Student: What sort of surface does the binder cover on our target, 3-hydroxyisobutyrate dehydrogenase? We start from a helical minibinder of 79 residues.

Target sequence: MFIVLKSVCSRAMASKTPVGFIGLGNMGNPMAKNLVKHGYPVIAYDVFPEACKEFQDLGAQVTDSPADVAERADRIITMLPSSPNAKEVYTGANGILKKVKKGSLLIDSSTIDPAVSKELAKAVEKMGAVFMDAPYFISFKK

Starting binder: GFRERFRSDSRTSREVRQVLEAAELIILIMRAFFQGAGNPEEAKRFFRRAFRRMLRQFGFEDSPEVRRELERILDEVFQ

In silico complex, binder last:
Amino acid sequence: MFIVLKSVCSRAMASKTPVGFIGLGNMGNPMAKNLVKHGYPVIAYDVFPEACKEFQDLGAQVTDSPADVAERADRIITMLPSSPNAKEVYTGANGILKKVKKGSLLIDSSTIDPAVSKELAKAVEKMGAVFMDAPYFISFKK
Amino acid sequence: GFRERFRSDSRTSREVRQVLEAAELIILIMRAFFQGAGNPEEAKRFFRRAFRRMLRQFGFEDSPEVRRELERILDEVFQ
Repeated sequence: MFIVLKSVCSRAMASKTPVGFIGLGNMGNPMAKNLVKHGYPVIAYDVFPEACKEFQDLGAQVTDSPADVAERADRIITMLPSSPNAKEVYTGANGILKKVKKGSLLIDSSTIDPAVSKELAKAVEKMGAVFMDAPYFISFKK
Repeated sequence: GFRERFRSDSRTSREVRQVLEAAELIILIMRAFFQGAGNPEEAKRFFRRAFRRMLRQFGFEDSPEVRRELERILDEVFQ
């Protein structure tokens, strides 16, 4: 059930559940800002702490690892610059898969090697979570 | 499995809700790629097509209820 408050709550304190966002570089930053603007609480991580400072000022919760994001959010979006970074964020020692919960939704918006993306999908699905390759769904050409 | 522990909604209802939630998130983050699209109706048409592909991949019907919810999301995002 969704409760829509037409006043102040719909802008700042909507009953939306948190979204994790990992990777706040040039592409990820405006993506995460759009979530904040739309009333989502954001749980943020970036390997470079200065990238998170802006989001902390916007009221986002900043974590120390991808696993900490996965502990706090059942929906996680990643926007990462390379295939090795994506492997580390998902499967590394402090990676998402250490604390991802069954039934979670993982949306990767990175542009990475399709073989790596398939590898990550299998690993996520083995944990009982759902993996979506966002560029695949929106890059379809007629 | 654990799907029998869902709320009073059927598992189909929960899966549809999850797909719509994914659609909203994907639309919001991917809107950053539409630099000054200018025409929100063009953007909405693009996302309608993408959403139908998502439904097909996950085996969901494109029902009137699902379409209505997608339109609500699009209207909210592109206000």

Tutor: It covers a largely hydrophobic patch of strands and flanking helices, with some polar and charged side chains. All structures and binding effects here are computed, not measured.

Student: What happens to binding when the binder carries isoleucine 29 to leucine?

Tutor: Predicted binding deteriorates sharply. Ile29, in the binder's first helix, rests against the target's Met31, Leu35 and Ile77, while the mutant has no reliable placement. Leucine is just as greasy but branches farther from the backbone, so shape probably matters. The starting design remains the incumbent, our best so far.

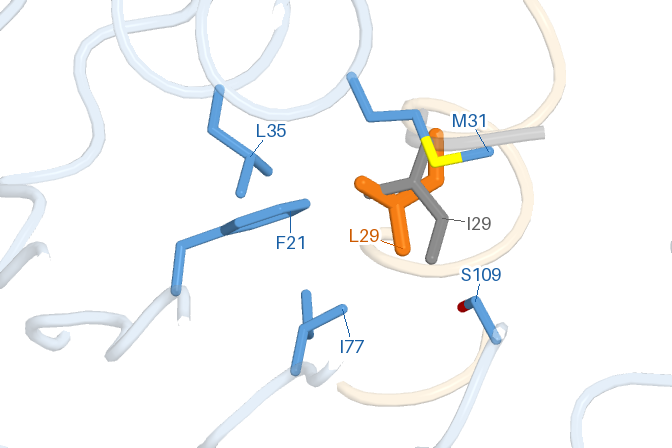
Isoleucine 29 to leucine, old side chain gray and new orange, with target residues including Met31, Leu35 and Ile77 in blue. These views use one predicted model apiece and draw its polar contacts as dashes; the text follows the consensus of the predictions, so the two can differ.

Student: Tighter or looser after glutamate 24 to leucine with methionine 30 to leucine?

Tutor: Much looser, by prediction. In the first helix, Glu24 forms a salt bridge with target Lys16 and a hydrogen bond with target Tyr40, while Met30 meets target Ile138. The mutant's position is uncertain, and either replacement could be responsible.

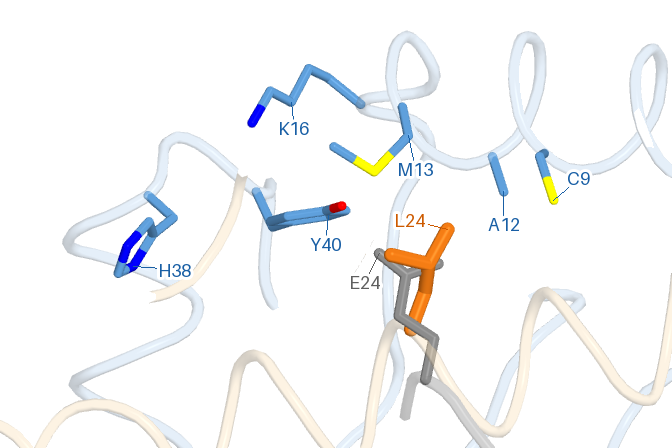
Glutamate 24 to leucine, with target Lys16, His38 and Tyr40.

Student: Is the effect of phenylalanine 58 to glutamine on affinity positive, negative or null?

Tutor: Negative, as modelled. This second-helix ring lies against target Met132 and Phe137. Glutamine only grazes target Phe131 and Met132, and the binder shifts. A polar amide seems a poor cover for this oily surface.

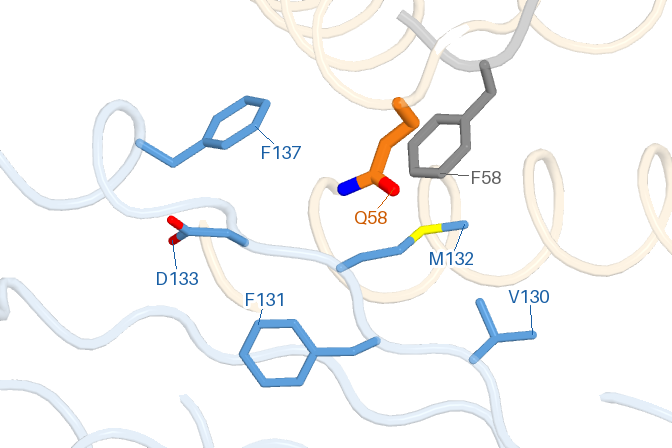
Phenylalanine 58 to glutamine, with target Phe131, Met132 and Phe137.

Student: What happens with phenylalanine 46 to histidine?

Tutor: Binding is expected to deteriorate. The binder moves, and this second-helix position trades target Ile138 for Phe140. The smaller, more polar ring probably suits such hydrophobic partners less well.

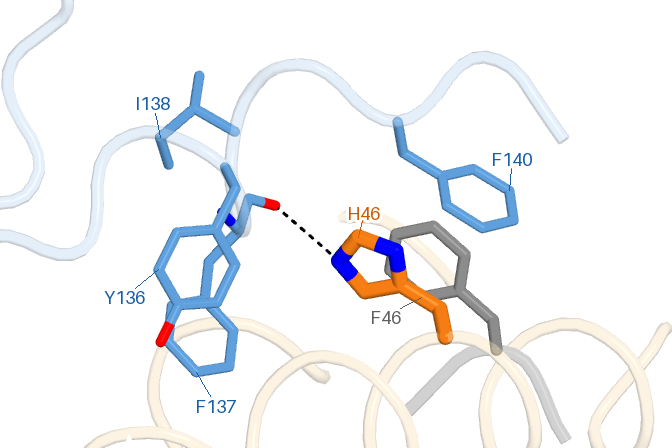
Phenylalanine 46 to histidine, with target Ile138 and Phe140.

Student: Tighter or looser after glutamate 24 to arginine?

Tutor: Neither, really, in the prediction, so the incumbent stays. Arginine loses the bonds to target Lys16 and Tyr40, but the binder resettles, bringing its Val19 onto target Met132 and its Met30 onto target Phe137. Such gains may offset the losses.

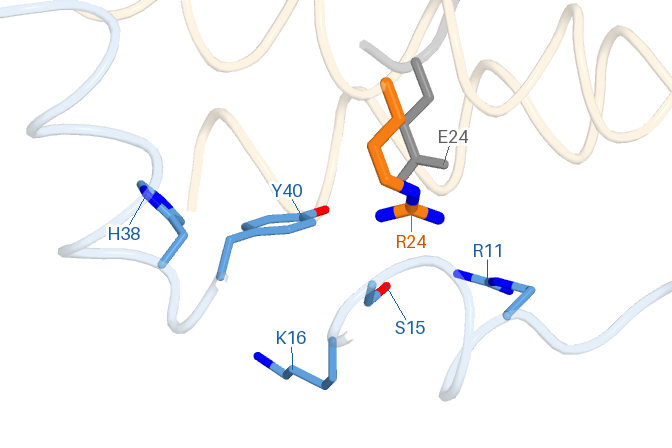
Glutamate 24 to arginine, with target Lys16 and Tyr40.

Student: Is alanine 32 to isoleucine positive, negative or null?

Tutor: Strongly negative for predicted affinity. The first helix's Ala32 sits against target Pro30, and the mutant finds no convincing fit. There may be room for little more than a methyl group.

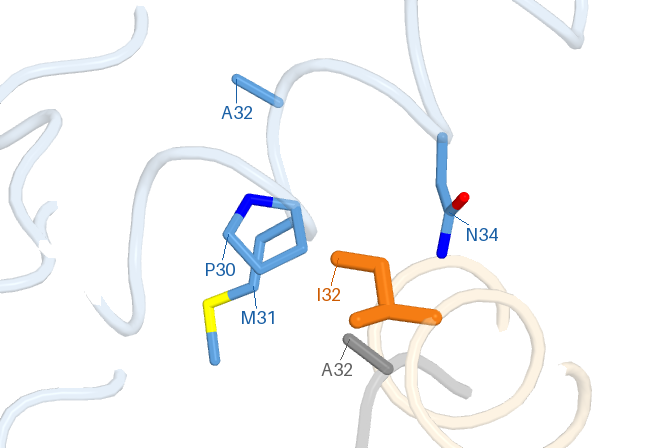
Alanine 32 to isoleucine, laid onto the incumbent's pose, with target Pro30, Met31 and Asn34.

Student: What does glutamate 24 to aspartate do to binding?

Tutor: Computed binding deteriorates greatly, with no dependable pose. The shorter acid might not reach target Lys16 and Tyr40, but arginine loses those bonds without harm, so the contacts leave this unexplained.

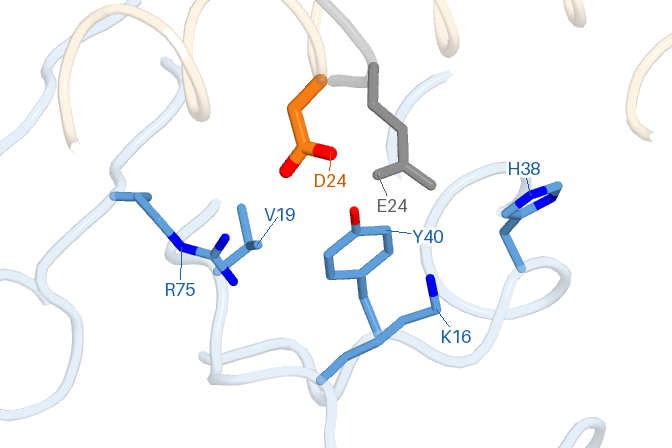
Glutamate 24 to aspartate, laid onto the incumbent's pose, with target Lys16 and Tyr40.

Student: Tighter or looser after arginine 49 to tyrosine?

Tutor: Far looser, as modelled. Neither side chain at this second-helix position keeps steady contact with the target. Yet the binder shifts, its Phe46 leaving target Ile138 and its Gln57 leaving target Phe137 as other contacts form. The damage appears indirect.

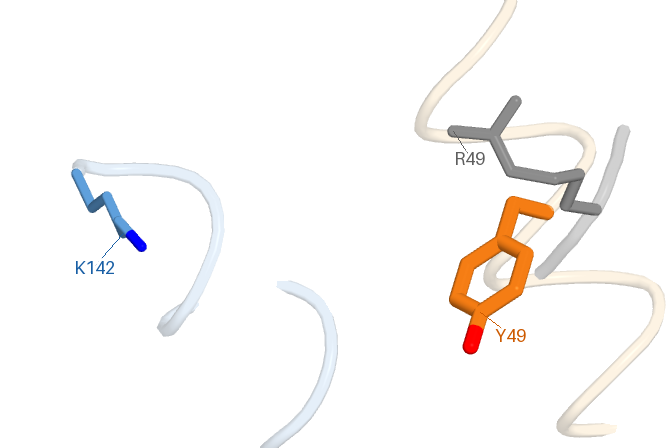
Arginine 49 to tyrosine, with target Lys142.

Student: Positive, negative or null for arginine 31 to isoleucine?

Tutor: The predicted effect is strongly negative. Arg31, in the first helix, only brushes target Asn34, yet the mutant cannot be placed with confidence. So slight a contact doesn't explain the loss.

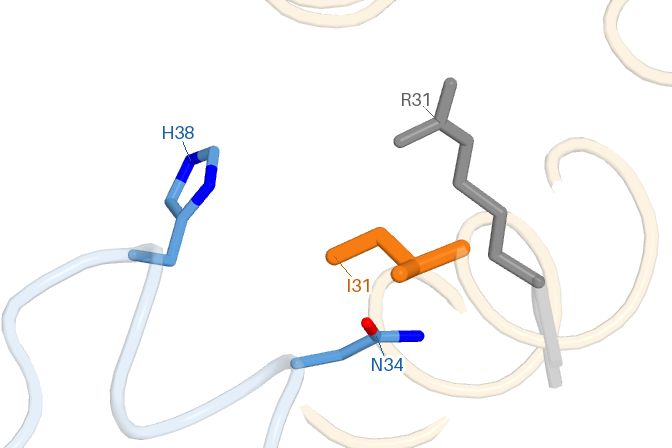
Arginine 31 to isoleucine, laid onto the incumbent's pose, with target Asn34 and His38.

Student: What happens when the binder carries glutamine 57 to leucine?

Tutor: Modelled binding deteriorates. This second-helix position switches from target Phe137 to Tyr136, and the binder's neighbouring Phe58 loses target Met132. That loss may outweigh the packing gained elsewhere. The binder's Arg31 also nears target Lys37, a possible repulsion.

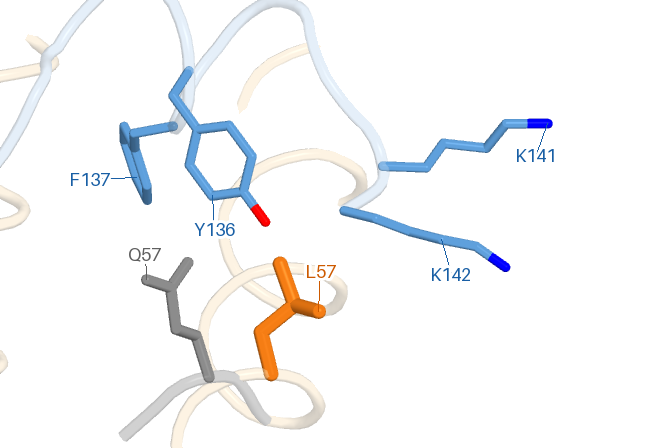
Glutamine 57 to leucine, with target Tyr136 and Phe137.

Student: Tighter or looser after glutamate 21 to lysine with isoleucine 29 to leucine?

Tutor: Much looser is the prediction, without a trustworthy pose. The first helix's Glu21 pairs with target Arg75, which lysine would tend to repel. But Leu29 is very damaging alone, so the charge reversal cannot be judged separately.

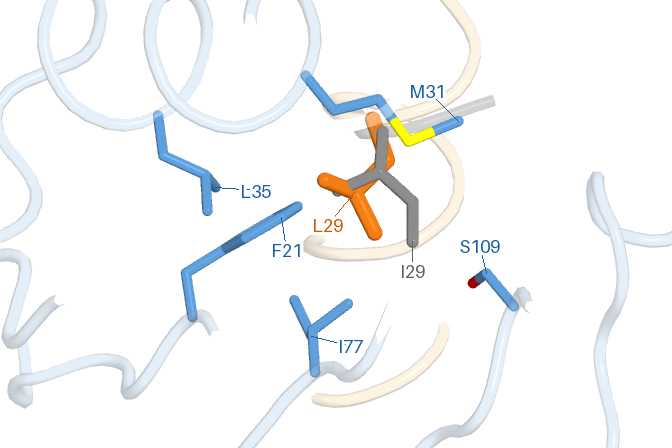
Isoleucine 29 to leucine, with target Met31, Leu35 and Ile77.

Student: Is the effect of glutamate 24 to tyrosine plus leucine 28 to phenylalanine positive, negative or null?

Tutor: Negative, by computation. Tyr24 gives up glutamate's polar bonds and leans on target Met13. Phe28, also in the first helix, keeps leucine's contacts with target Asn34, Leu35, His38 and Tyr40. The binder shifts, gaining some packing but losing some at target Ile107 and Ile138. Neither replacement can be singled out.

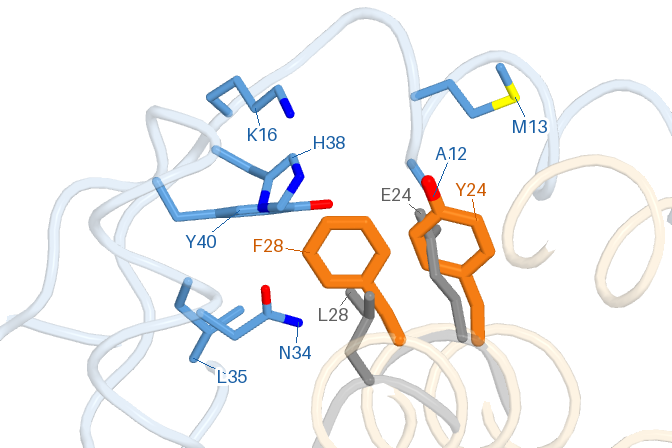
Glutamate 24 to tyrosine and leucine 28 to phenylalanine, with target Met13, Leu35, His38 and Tyr40.

Student: What happens with leucine 28 to isoleucine?

Tutor: Predicted binding improves, and this mutant becomes the incumbent. Ile28 keeps the backbone hydrogen bond to target Asn34 and the contacts with target Leu35, His38 and Tyr40, and now nestles against Asn34 too. Branching near the backbone may fill this spot better. The gain comes even though the binder's Glu24 loses its salt bridge.

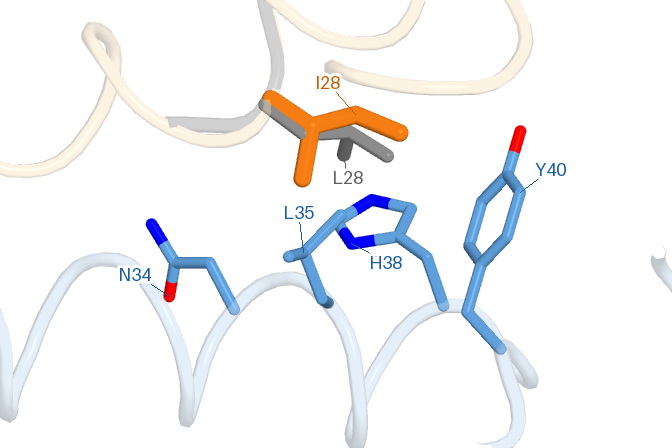
Leucine 28 to isoleucine, with target Asn34, Leu35, His38 and Tyr40.

Student: Tighter or looser after glycine 1 to aspartate with alanine 50 to glycine?

Tutor: Neither, really, as predicted, so these are not kept. The binder's tip loses a faint touch on target Glu125. In the second helix, Ala50 skims target Phe137 and Ile138, and glycine only Phe137. Such marginal contacts probably contribute little.

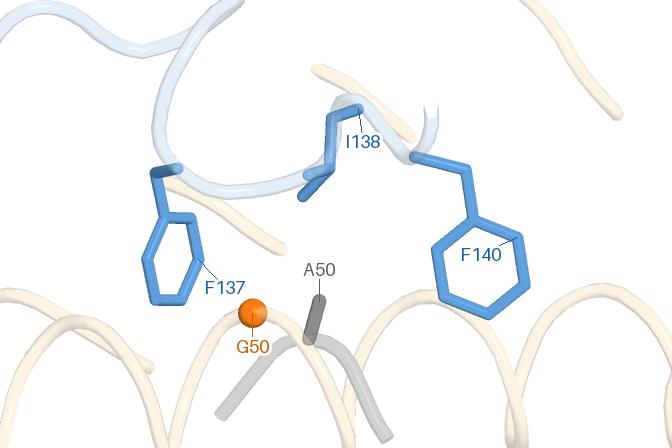
Alanine 50 to glycine, with target Phe137 and Ile138.

Student: Is leucine 25 to valine positive, negative or null?

Tutor: Strongly negative for modelled affinity. From the first helix, Leu25 reaches target Tyr40, Arg75 and Ile107. Valine keeps Tyr40 and finds target Ile77, but misses the other two. Being one carbon smaller, it probably leaves this site underfilled.

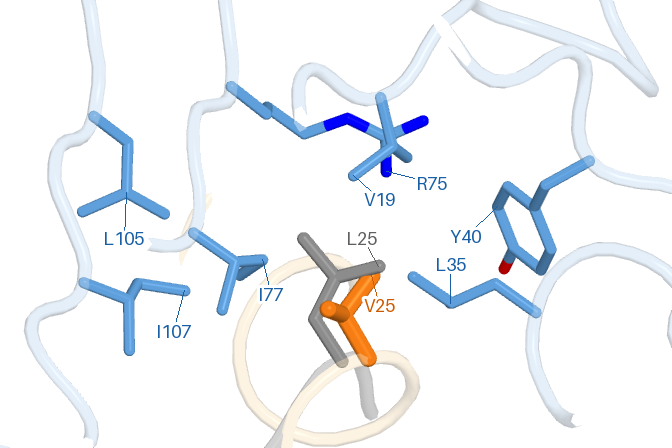
Leucine 25 to valine, with target Tyr40, Arg75, Ile77 and Ile107.

Student: What happens with isoleucine 26 to methionine and isoleucine 29 to threonine together?

Tutor: Binding is predicted to improve, and both first-helix replacements join Ile28 in the incumbent. Ile26 touches target Ile107 and Ala134, whereas Met26, in a shifted pose, spans target Ile107, Ser109 and Phe137. Thr29 keeps target Met31 and Leu35 but lets go of Ile77. Methionine's flexible reach may help, and threonine retains the branch at the beta carbon that leucine lacks, but the credit belongs to the pair.

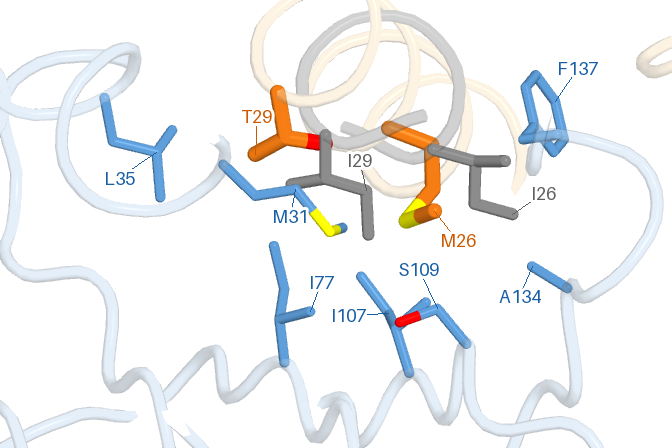
Isoleucine 26 to methionine and isoleucine 29 to threonine, with target Met31, Leu35, Ile107, Ser109 and Phe137.

Student: Tighter or looser after phenylalanine 47 to tyrosine?

Tutor: Looser, by prediction. Either ring reaches target Phe137 from the second helix, but the binder's Met30 loses that same partner, and its Glu21 and Ala32 each lose a contact. Accommodating the hydroxyl may disturb the packing.

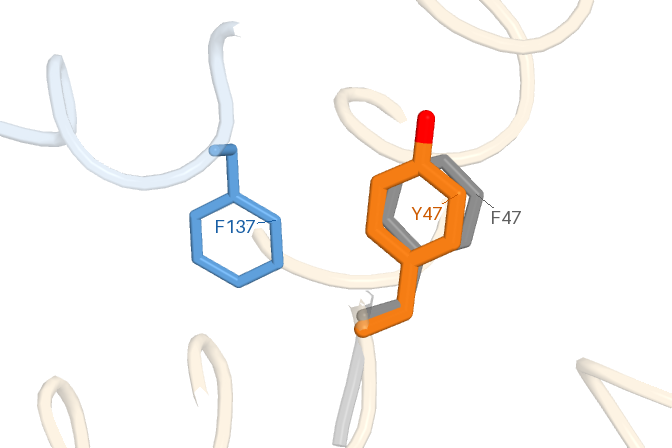
Phenylalanine 47 to tyrosine, with target Phe137.

Student: Positive, negative or null for isoleucine 28 to asparagine?

Tutor: The computed effect is strongly negative. Asparagine keeps the backbone bond to target Asn34 and adds a hydrogen bond to target Tyr40, but no longer presses on target Leu35 and His38. The new bond apparently cannot repay the lost nonpolar packing.

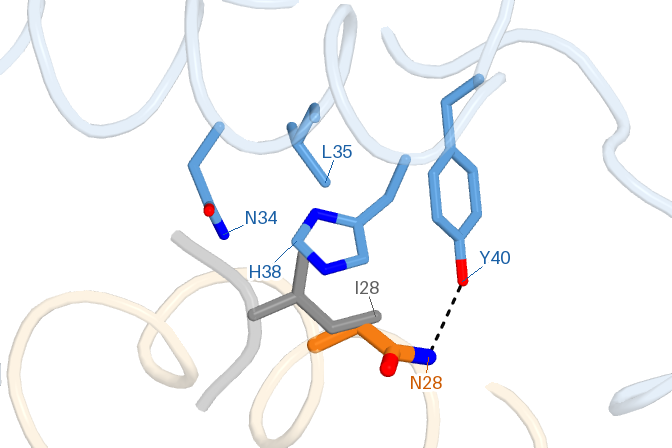
Isoleucine 28 to asparagine, with target Asn34, Leu35, His38 and Tyr40.

Student: What happens when the binder carries arginine 53 to glutamate?

Tutor: Modelled binding improves, making this the incumbent. Both side chains lie against target Tyr136 from the second helix, and no new salt bridge explains the gain. Elsewhere, the binder's Met30 gains target Met27 and Phe140, and its Phe33 also gains Phe140, while contacts with target Ser139 lapse. The benefit may come from this repacking.

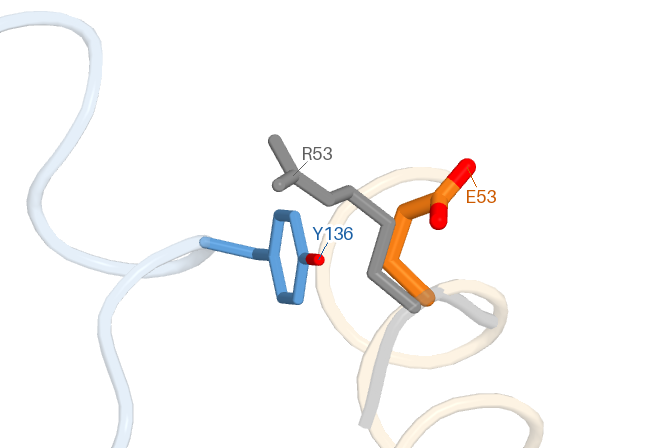
Arginine 53 to glutamate, with target Tyr136.

Student: Which design comes out best overall?

Tutor: The one combining leucine 28 to isoleucine, isoleucine 26 to methionine, isoleucine 29 to threonine and arginine 53 to glutamate. Its predicted binding is far better than the starting design's, and its interface is modelled with confidence.

Final binder: GFRERFRSDSRTSREVRQVLEAAELMIITMRAFFQGAGNPEEAKRFFRRAFREMLRQFGFEDSPEVRRELERILDEVFQ

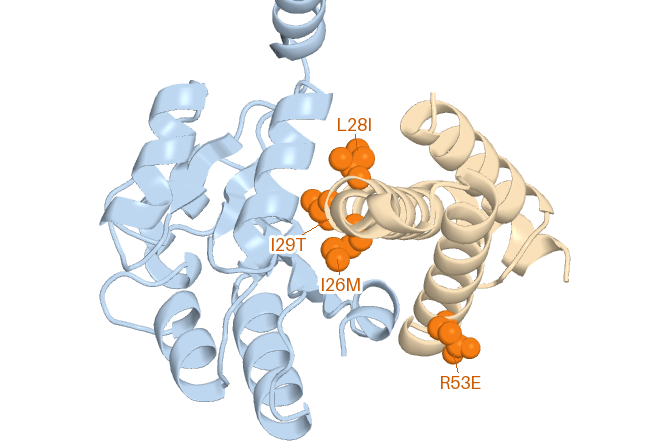
The final complex, target pale blue and binder pale orange, with side chains that differ from the start as orange spheres.

Student: So what does this target want from a binder?

Tutor: The predictions favor closely fitted, mostly hydrophobic side chains along the first helix. That means leucine's reach at 25 for target Tyr40 and Ile107, isoleucine at 28 for target Leu35 and His38, and a small residue at 32 against target Pro30. They favor flexible Met26 together with beta-branched Thr29. The binder's Met30 and Phe33 cover target Met27, Met31 and Phe140, and its Glu21 pairs with target Arg75.

On the second helix, they favor phenylalanines at 46, 47 and 58 over the more polar alternatives tried, covering target Met132, Phe137 and Phe140 between them. They also favor Glu53 beside target Tyr136, and Gln57, which ends up hydrogen bonded to target Asp133.

In the binder, they argue against shortening 25, asparagine at 28, leucine at 29, bulk at 32 and aspartate at 24. They also warn against making Arg31 or Arg49 more hydrophobic, although both start with little or no target contact.